Side-chain swaps in a nanobody against a bacterial lipoprotein-sorting protein

The target is a bacterial outer membrane lipoprotein-sorting protein, or possibly one domain of it: MELNEIMNELKSLGTERTKKIYISNGAKEPVFGVTISAMKPIFKKIKYNQPLAEQLYATGNYDAMYLAGMIAKKN

The starting nanobody, numbered sequentially along its chain: QVQLVESGGGLVQAGGSLRLSCAASGFTDPPIITAWYRQAPGKEREWVAAIDSLTGSTKYADSVKGRFTISRDNAKNTVYLQMNSLKPEDTAVYYCYVIADDEYWGQGTQVTVSA

The two are predicted to dock like this:
Amino acid sequence: MELNEIMNELKSLGTERTKKIYISNGAKEPVFGVTISAMKPIFKKIKYNQPLAEQLYATGNYDAMYLAGMIAKKN
Amino acid sequence: QVQLVESGGGLVQAGGSLRLSCAASGFTDPPIITAWYRQAPGKEREWVAAIDSLTGSTKYADSVKGRFTISRDNAKNTVYLQMNSLKPEDTAVYYCYVIADDEYWGQGTQVTVSA
Repeated sequence: MELNEIMNELKSLGTERTKKIYISNGAKEPVFGVTISAMKPIFKKIKYNQPLAEQLYATGNYDAMYLAGMIAKKN
Repeated sequence: QVQLVESGGGLVQAGGSLRLSCAASGFTDPPIITAWYRQAPGKEREWVAAIDSLTGSTKYADSVKGRFTISRDNAKNTVYLQMNSLKPEDTAVYYCYVIADDEYWGQGTQVTVSA
């Protein structure tokens, strides 16, 4: 998956409930509000990809930055 | 098996200090946010402080700013709440709350601040 596809999918997976929970606990906009469970199918498709993790982190989007952490590490 | 083990509560005189610990284990994915909530008898549970593992940012409720400090030891997967200058109004059960793959609550630890 490419960066734009990932960002569009994260946006579609976000919910206001989860976004409010994250922001209430200190997350800073922009936030889509995507749970880890909702991200896992994306992670399984990408697996580990350090260059893509750096691109995701650079977006500054809270959910994308978390996904960046998932795809940057070895399990 | 996710486990949250809270400790450090107790009885203390006003002006005193306590340090709460929340040791987390069993997470497949790292937590996103760890927070402390508290609930006094007959009151709603209220948010106290949070630390974001993603950014390292901390945030505090106005009622505890300058007195409480939240911190994280990544090697021990433990979050601390240092509570200084305690007041009787801080008396509550303090709950560790973790956002990860799901939301998790600890069982709570009692903090009692006597005048």

All structures and binding outcomes here are predicted by computer, not measured in a laboratory.

Problem: The first trial changes the binder's Pro30 to Asn and Leu54 to Met. Pro30, in CDR1, makes a backbone hydrogen bond to target Tyr66, while Leu54, in CDR2, rests against target Tyr62, Met65 and Tyr66. How does the pair fare?

Solution: It ranks far better and becomes the template, the running best on which further swaps are made. Both positions keep their partners, and binder Glu103 loses a salt bridge to target Arg17. Flexible methionine may fit the helical surface more comfortably, but the contacts do not explain the gain or divide the credit.

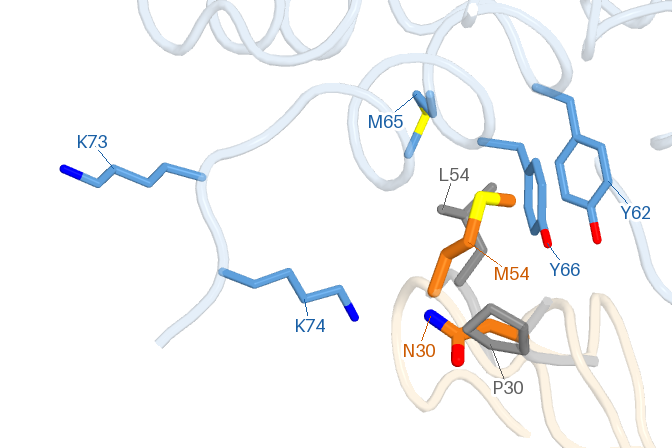
Leu54 to Met and Pro30 to Asn near target Tyr62, Met65 and Tyr66, with old side chains gray, new ones orange and target residues blue. Each close-up shows one of several predicted models, with close polar atoms joined by dashes; the text goes by what most predictions agree on, which may be fewer bonds.

Problem: Met54 lies against target Tyr62, Met65 and Tyr66. What follows from Met54 to Phe?

Solution: The design ranks far worse. Phenylalanine keeps Tyr66 but trades the other two for target Gly69, suggesting that a rigid ring cannot settle where methionine does. The Glu103 salt bridge returns without rescuing it.

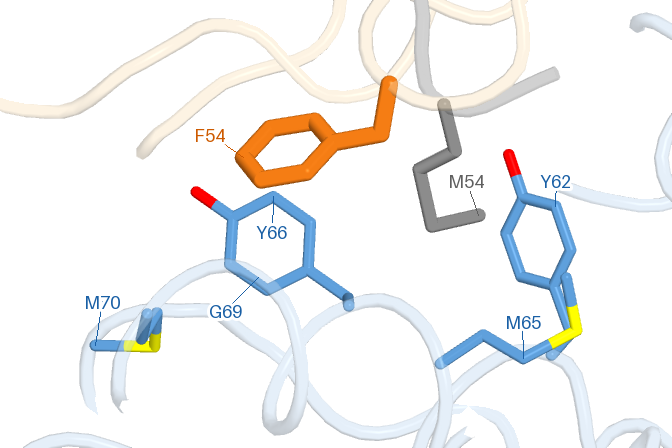
Met54 to Phe beside target Tyr62, Met65, Tyr66 and Gly69.

Problem: Facing the same three target residues, how does Met54 to Tyr do?

Solution: This too ranks far worse, so methionine stays. Tyrosine also contacts only Tyr66 and Gly69, which points to the ring's shape as the difficulty, with or without a hydroxyl.

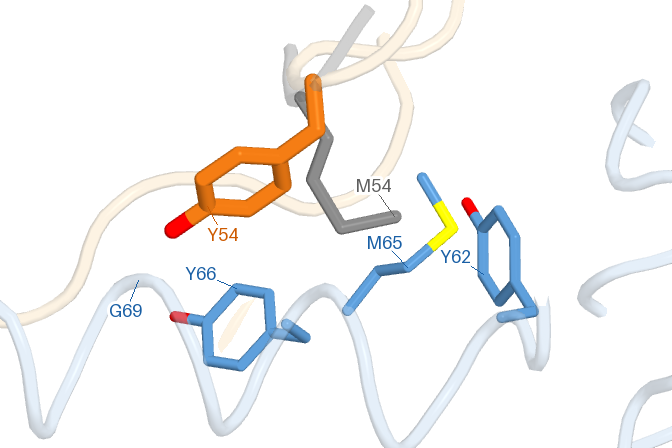
Met54 to Tyr beside target Tyr62, Met65, Tyr66 and Gly69.

Problem: Ala100, in CDR3, just grazes target Ile36. What does Ala100 to Gly do?

Solution: The ranking is about the same, and the template keeps alanine. Glycine brushes Ile36 just as lightly, so the methyl group probably contributes little.

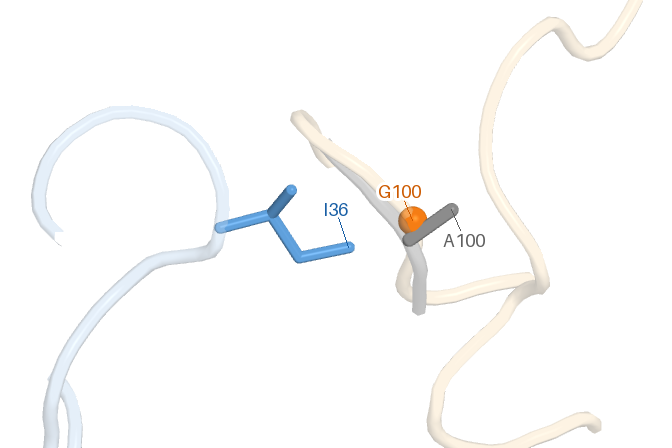
Ala100 to Gly near target Ile36.

Problem: Asp29, in CDR1, leans on target Ile36 and forms a salt bridge with target Lys40. Where does Asp29 to Asn rank?

Solution: It ranks worse and is dropped. Asparagine preserves the Ile36 contact but loses the bridge. Since the two side chains are nearly the same size, the missing negative charge is the likely cause.

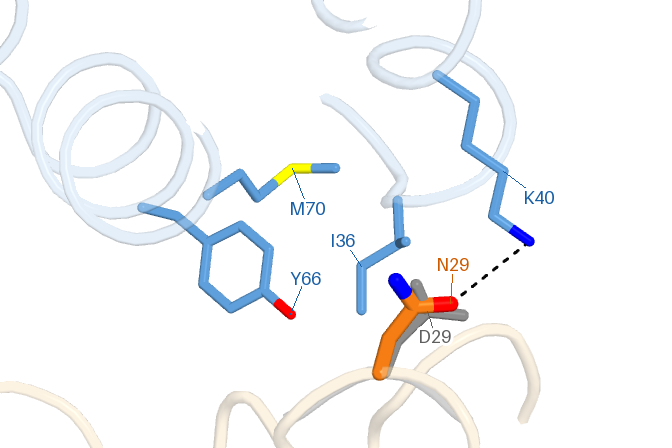
Asp29 to Asn near target Ile36 and Lys40.

Problem: Ile99, in CDR3, sits against target Tyr22 and Asn25. What comes of Ile99 to Thr?

Solution: A far worse ranking rules it out. Threonine only skims target Ile21 and Tyr22, and the binder's Tyr37 and Tyr97 both lose hold of Asn25. A smaller, more polar side chain probably leaves this hydrophobic patch underfilled and unsettles its neighbours.

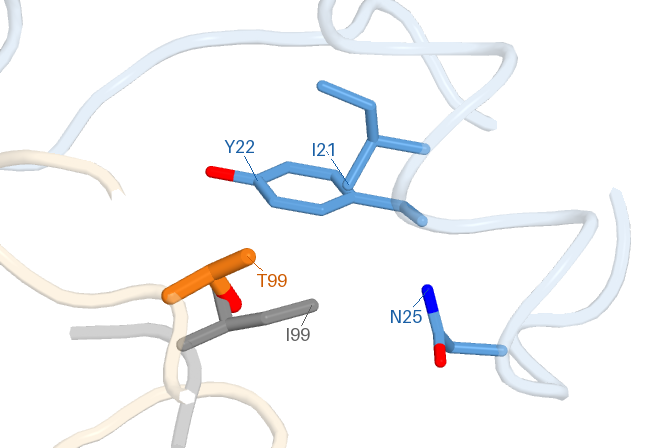
Ile99 to Thr near target Ile21, Tyr22 and Asn25.

Problem: Ile33, in CDR1, also contacts target Tyr22 and Asn25. How does Ile33 to Val compare?

Solution: Valine ranks worse, so isoleucine remains. The new residue touches only Asn25 and, being one carbon smaller, may fill the space less well.

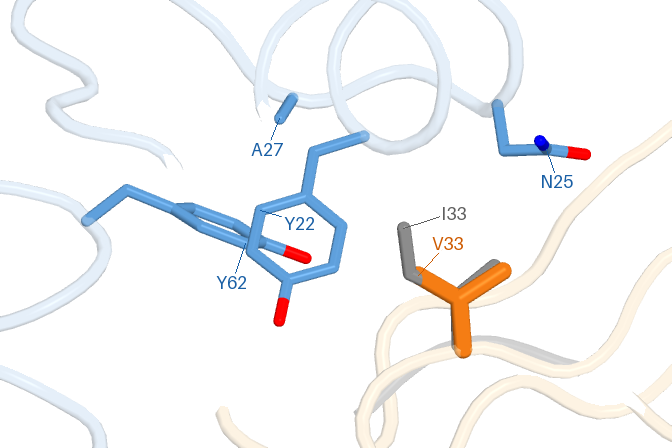
Ile33 to Val near target Tyr22 and Asn25.

Problem: Ile33 meets target Tyr22 and Asn25, while Asp52, in CDR2, both touches and hydrogen bonds to target Tyr62. What happens with Ile33 to Asn plus Asp52 to Pro?

Solution: The pair ranks far worse and is discarded, with no reliable bound arrangement predicted. Asparagine removes hydrophobic bulk, and proline cannot supply aspartate's hydrogen bond. Either could be responsible.

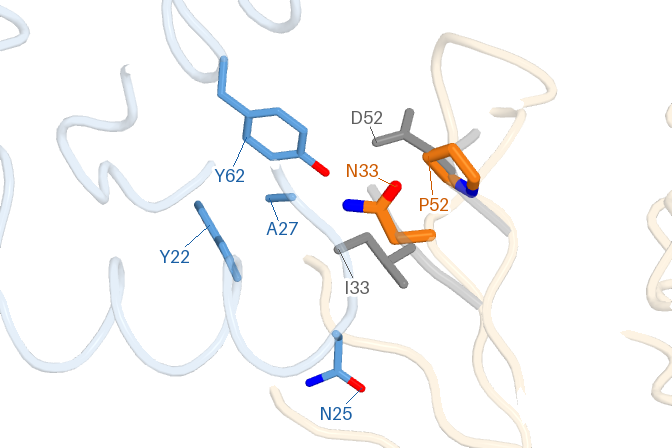
Ile33 to Asn and Asp52 to Pro, laid onto the template's pose, near target Tyr22, Asn25 and Tyr62.

Problem: In the template, Ala100 and Asp101 each make only glancing contact with target Ile36. What about Ala100 to Asn with Asp101 to Gly?

Solution: Together they rank far worse, and neither is kept. Asn100 now presses on Ile36, while Gly101 brushes target Tyr22 and Thr35. Crowding at 100 or a looser loop at 101 could be the cause, but this trial cannot separate them.

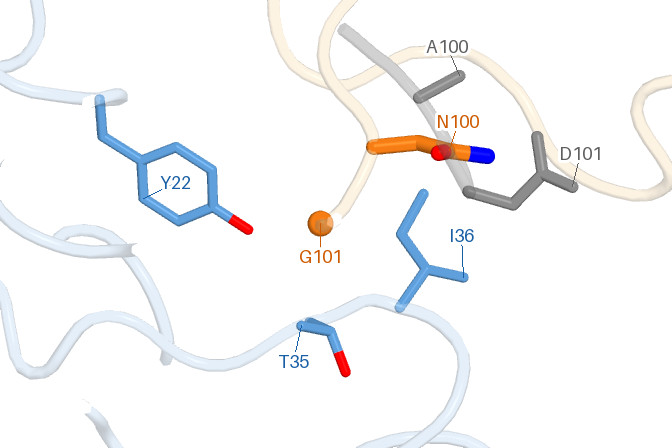
Ala100 to Asn and Asp101 to Gly near target Tyr22, Thr35 and Ile36.

Problem: Ile32, in CDR1, nestles among target Tyr22, Ile36, Tyr62 and Tyr66, and Ala50, in CDR2, lightly touches target Asn25. How does Ile32 to Ser with Ala50 to Trp turn out?

Solution: It ranks far worse and is set aside, and the complex cannot be modelled with confidence. Serine may leave a hydrophobic pocket empty, tryptophan may be too large for its spot, or both.

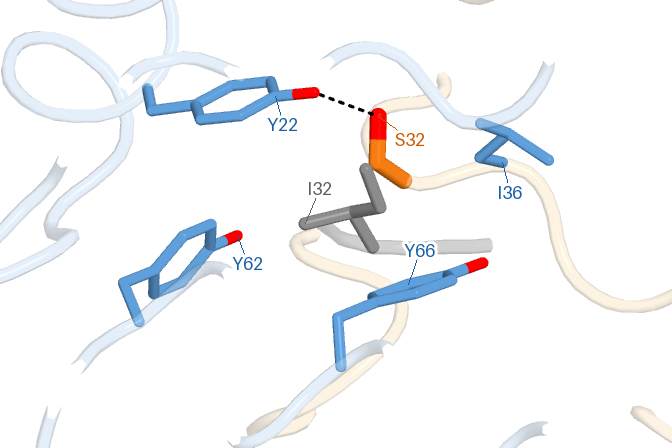
Ile32 to Ser among target Tyr22, Ile36, Tyr62 and Tyr66.

Problem: Asn30 hydrogen bonds through the backbone to target Tyr66, and Ile33 contacts target Tyr22 and Asn25. What is the effect of Asn30 to Glu with Ile33 to Leu?

Solution: This design ranks better and becomes the template. Glu30 keeps the backbone bond and also lies against Tyr66, while Leu33 retains only Asn25. The binder's Trp47, Thr55 and Ser57 gain contacts with target Asn25, Tyr57 and Lys28 respectively, though Asp52 loses its hydrogen bond. The interface may have reseated favorably, but neither swap can be credited alone. Leucine gives up Tyr22 just as valine did, so that contact appears dispensable.

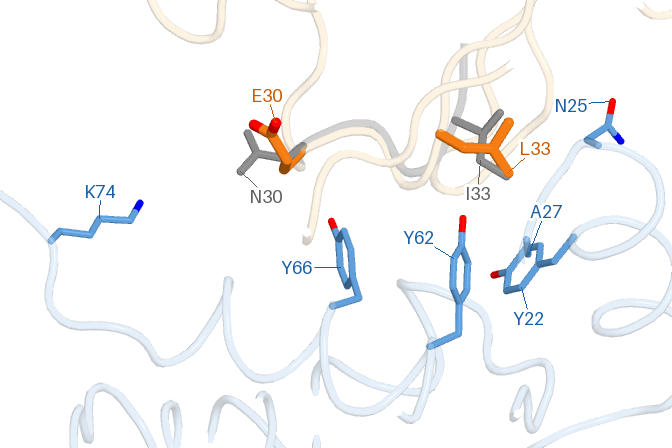
Ile33 to Leu and Asn30 to Glu near target Tyr22, Asn25 and Tyr66.

Problem: Asp29 contacts target Ile36 and pairs with target Lys40, and Leu33 rests on target Asn25. Where do Asp29 to Glu and Leu33 to Tyr leave the design?

Solution: They leave it ranking far worse, without a dependable pose, and the template stands. Glutamate keeps the charge but may overreach, while tyrosine may crowd position 33. The blame cannot be assigned.

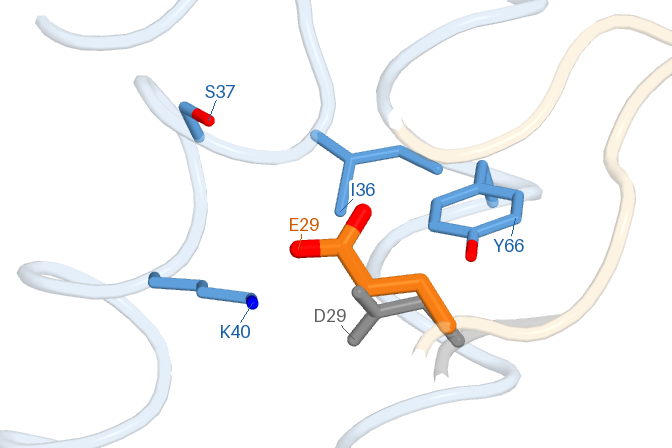
Asp29 to Glu, laid onto the template's pose, near target Ile36, Ser37 and Lys40.

Problem: Met54 still touches target Tyr62, Met65 and Tyr66. What does Met54 to Leu, restoring the starting residue, bring?

Solution: Leucine ranks far worse, and methionine is retained. Leu54 reaches only Met65 and Tyr66, although binder Asp52 regains its hydrogen bond. With a branched chain and two rings all falling behind, methionine's slender, flexible shape is probably what suits this site. It likely contributed to the first trial's gain as well.

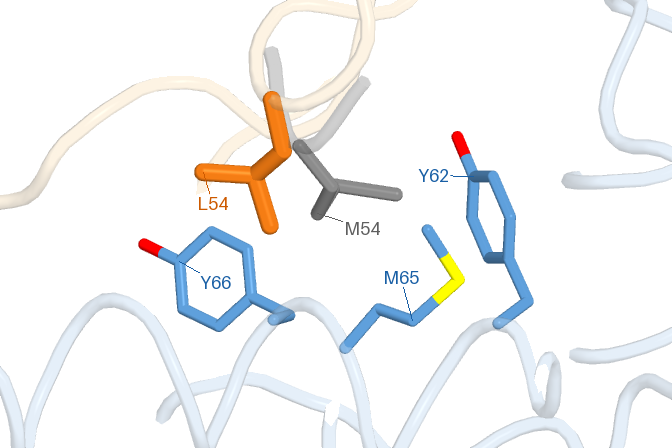
Met54 to Leu beside target Tyr62, Met65 and Tyr66.

Problem: Ile99 contacts target Tyr22 and Asn25. How does Ile99 to Leu perform?

Solution: The swap ranks better and joins the template. Leu99 lies against target Ile21 and Tyr22, binder Tyr97 gains a hydrogen bond to Asn25, and Asp52 recovers its bond to Tyr62. Meanwhile Glu30 loses its packing against Tyr66, and Met54 exchanges Tyr62 and Met65 for Gly69. Leucine keeps the hydrophobic bulk that threonine lacked but branches farther out, which probably helps it reach Ile21.

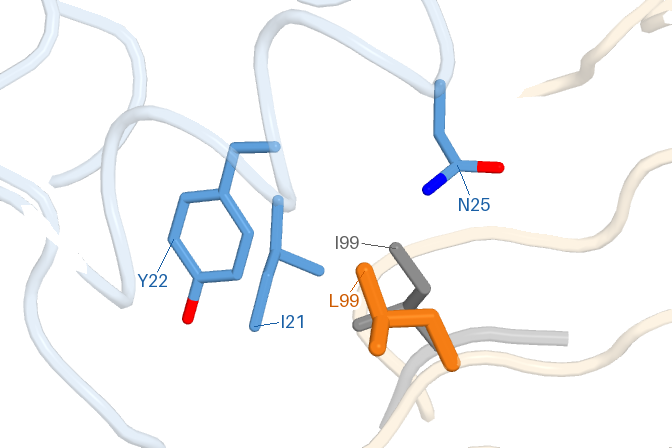
Ile99 to Leu near target Ile21, Tyr22 and Asn25.

Problem: Asp29 continues to touch target Ile36 and bridge to target Lys40. What results from Asp29 to Met?

Solution: The result ranks far worse and is rejected, with no trustworthy placement on the target. Methionine is longer and uncharged, so, as with asparagine, losing the pairing with Lys40 probably matters.

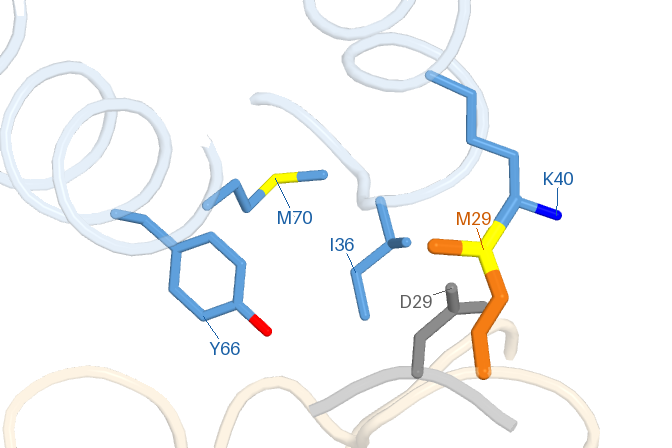
Asp29 to Met near target Ile36 and Lys40.

Problem: Ala100 only brushes target Ile36. What happens with Ala100 to Ile?

Solution: Isoleucine ranks far worse, so alanine stays. It does make fuller contact with Ile36, so the contacts alone do not explain the drop. Since glycine was tolerated and the pair containing asparagine was not, larger side chains may strain the loop here.

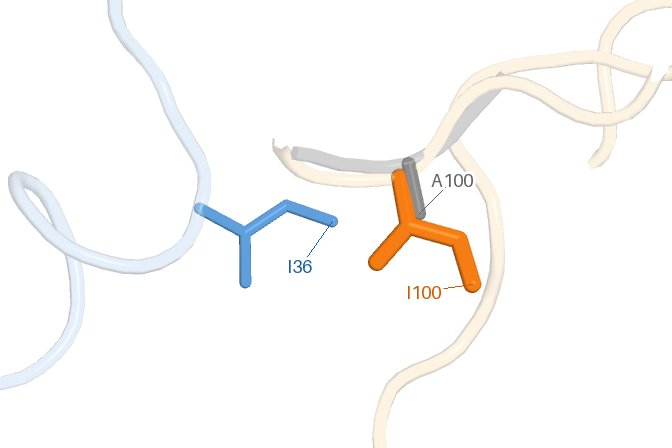
Ala100 to Ile near target Ile36.

Problem: Asp52 touches and hydrogen bonds to target Tyr62, and Tyr97, in CDR3, does the same with target Asn25. How does Asp52 to Trp with Tyr97 to Arg fare?

Solution: It ranks far worse and is not adopted, and its bound pose is uncertain. Both swaps replace a hydrogen-bonding partner, one adding bulk and the other positive charge, and either might disrupt the fit.

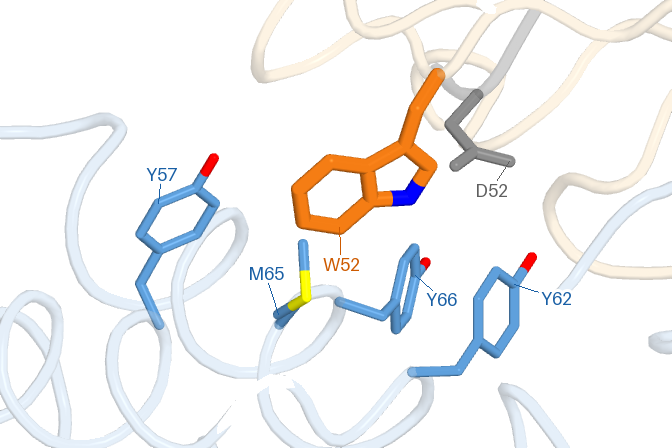
Asp52 to Trp near target Tyr57, Tyr62, Met65 and Tyr66.

The best design overall carries Pro30 to Glu, Ile33 to Leu, Leu54 to Met and Ile99 to Leu. It ranks far better than the start, and its interface is predicted with confidence.

Final sequence: QVQLVESGGGLVQAGGSLRLSCAASGFTDEPILTAWYRQAPGKEREWVAAIDSMTGSTKYADSVKGRFTISRDNAKNTVYLQMNSLKPEDTAVYYCYVLADDEYWGQGTQVTVSA

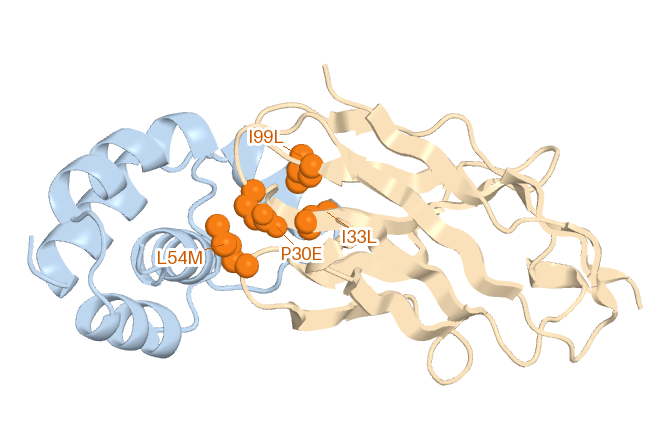
The final complex, with the target pale blue, the binder pale orange and the side chains that differ from the start as orange spheres.

For this target, the predictions favor a flexible methionine at binder position 54 against target Tyr66, Gly69 and Met70, leucine at 99 against Ile21 and Tyr22, and aspartate at 29 paired with Lys40. They also favor Glu30 and Leu33, though only as a tested pair. The modelled interface further rests on binder Ile32 in the hydrophobic pocket of Tyr22, Ile36, Tyr62 and Tyr66, and on hydrogen bonds from binder Tyr37 and Tyr97 to Asn25, Asp52 to Tyr62, and Asp101 to Ile36 and Ser37, although none of these binder residues was tested alone.

The predictions argue against rings or leucine at 54, uncharged residues at 29, smaller side chains at 33 or 99, and bulk at 100. An added contact is no guarantee of tighter predicted binding, as the salt bridge to target Arg17 returns only in designs that rank worse.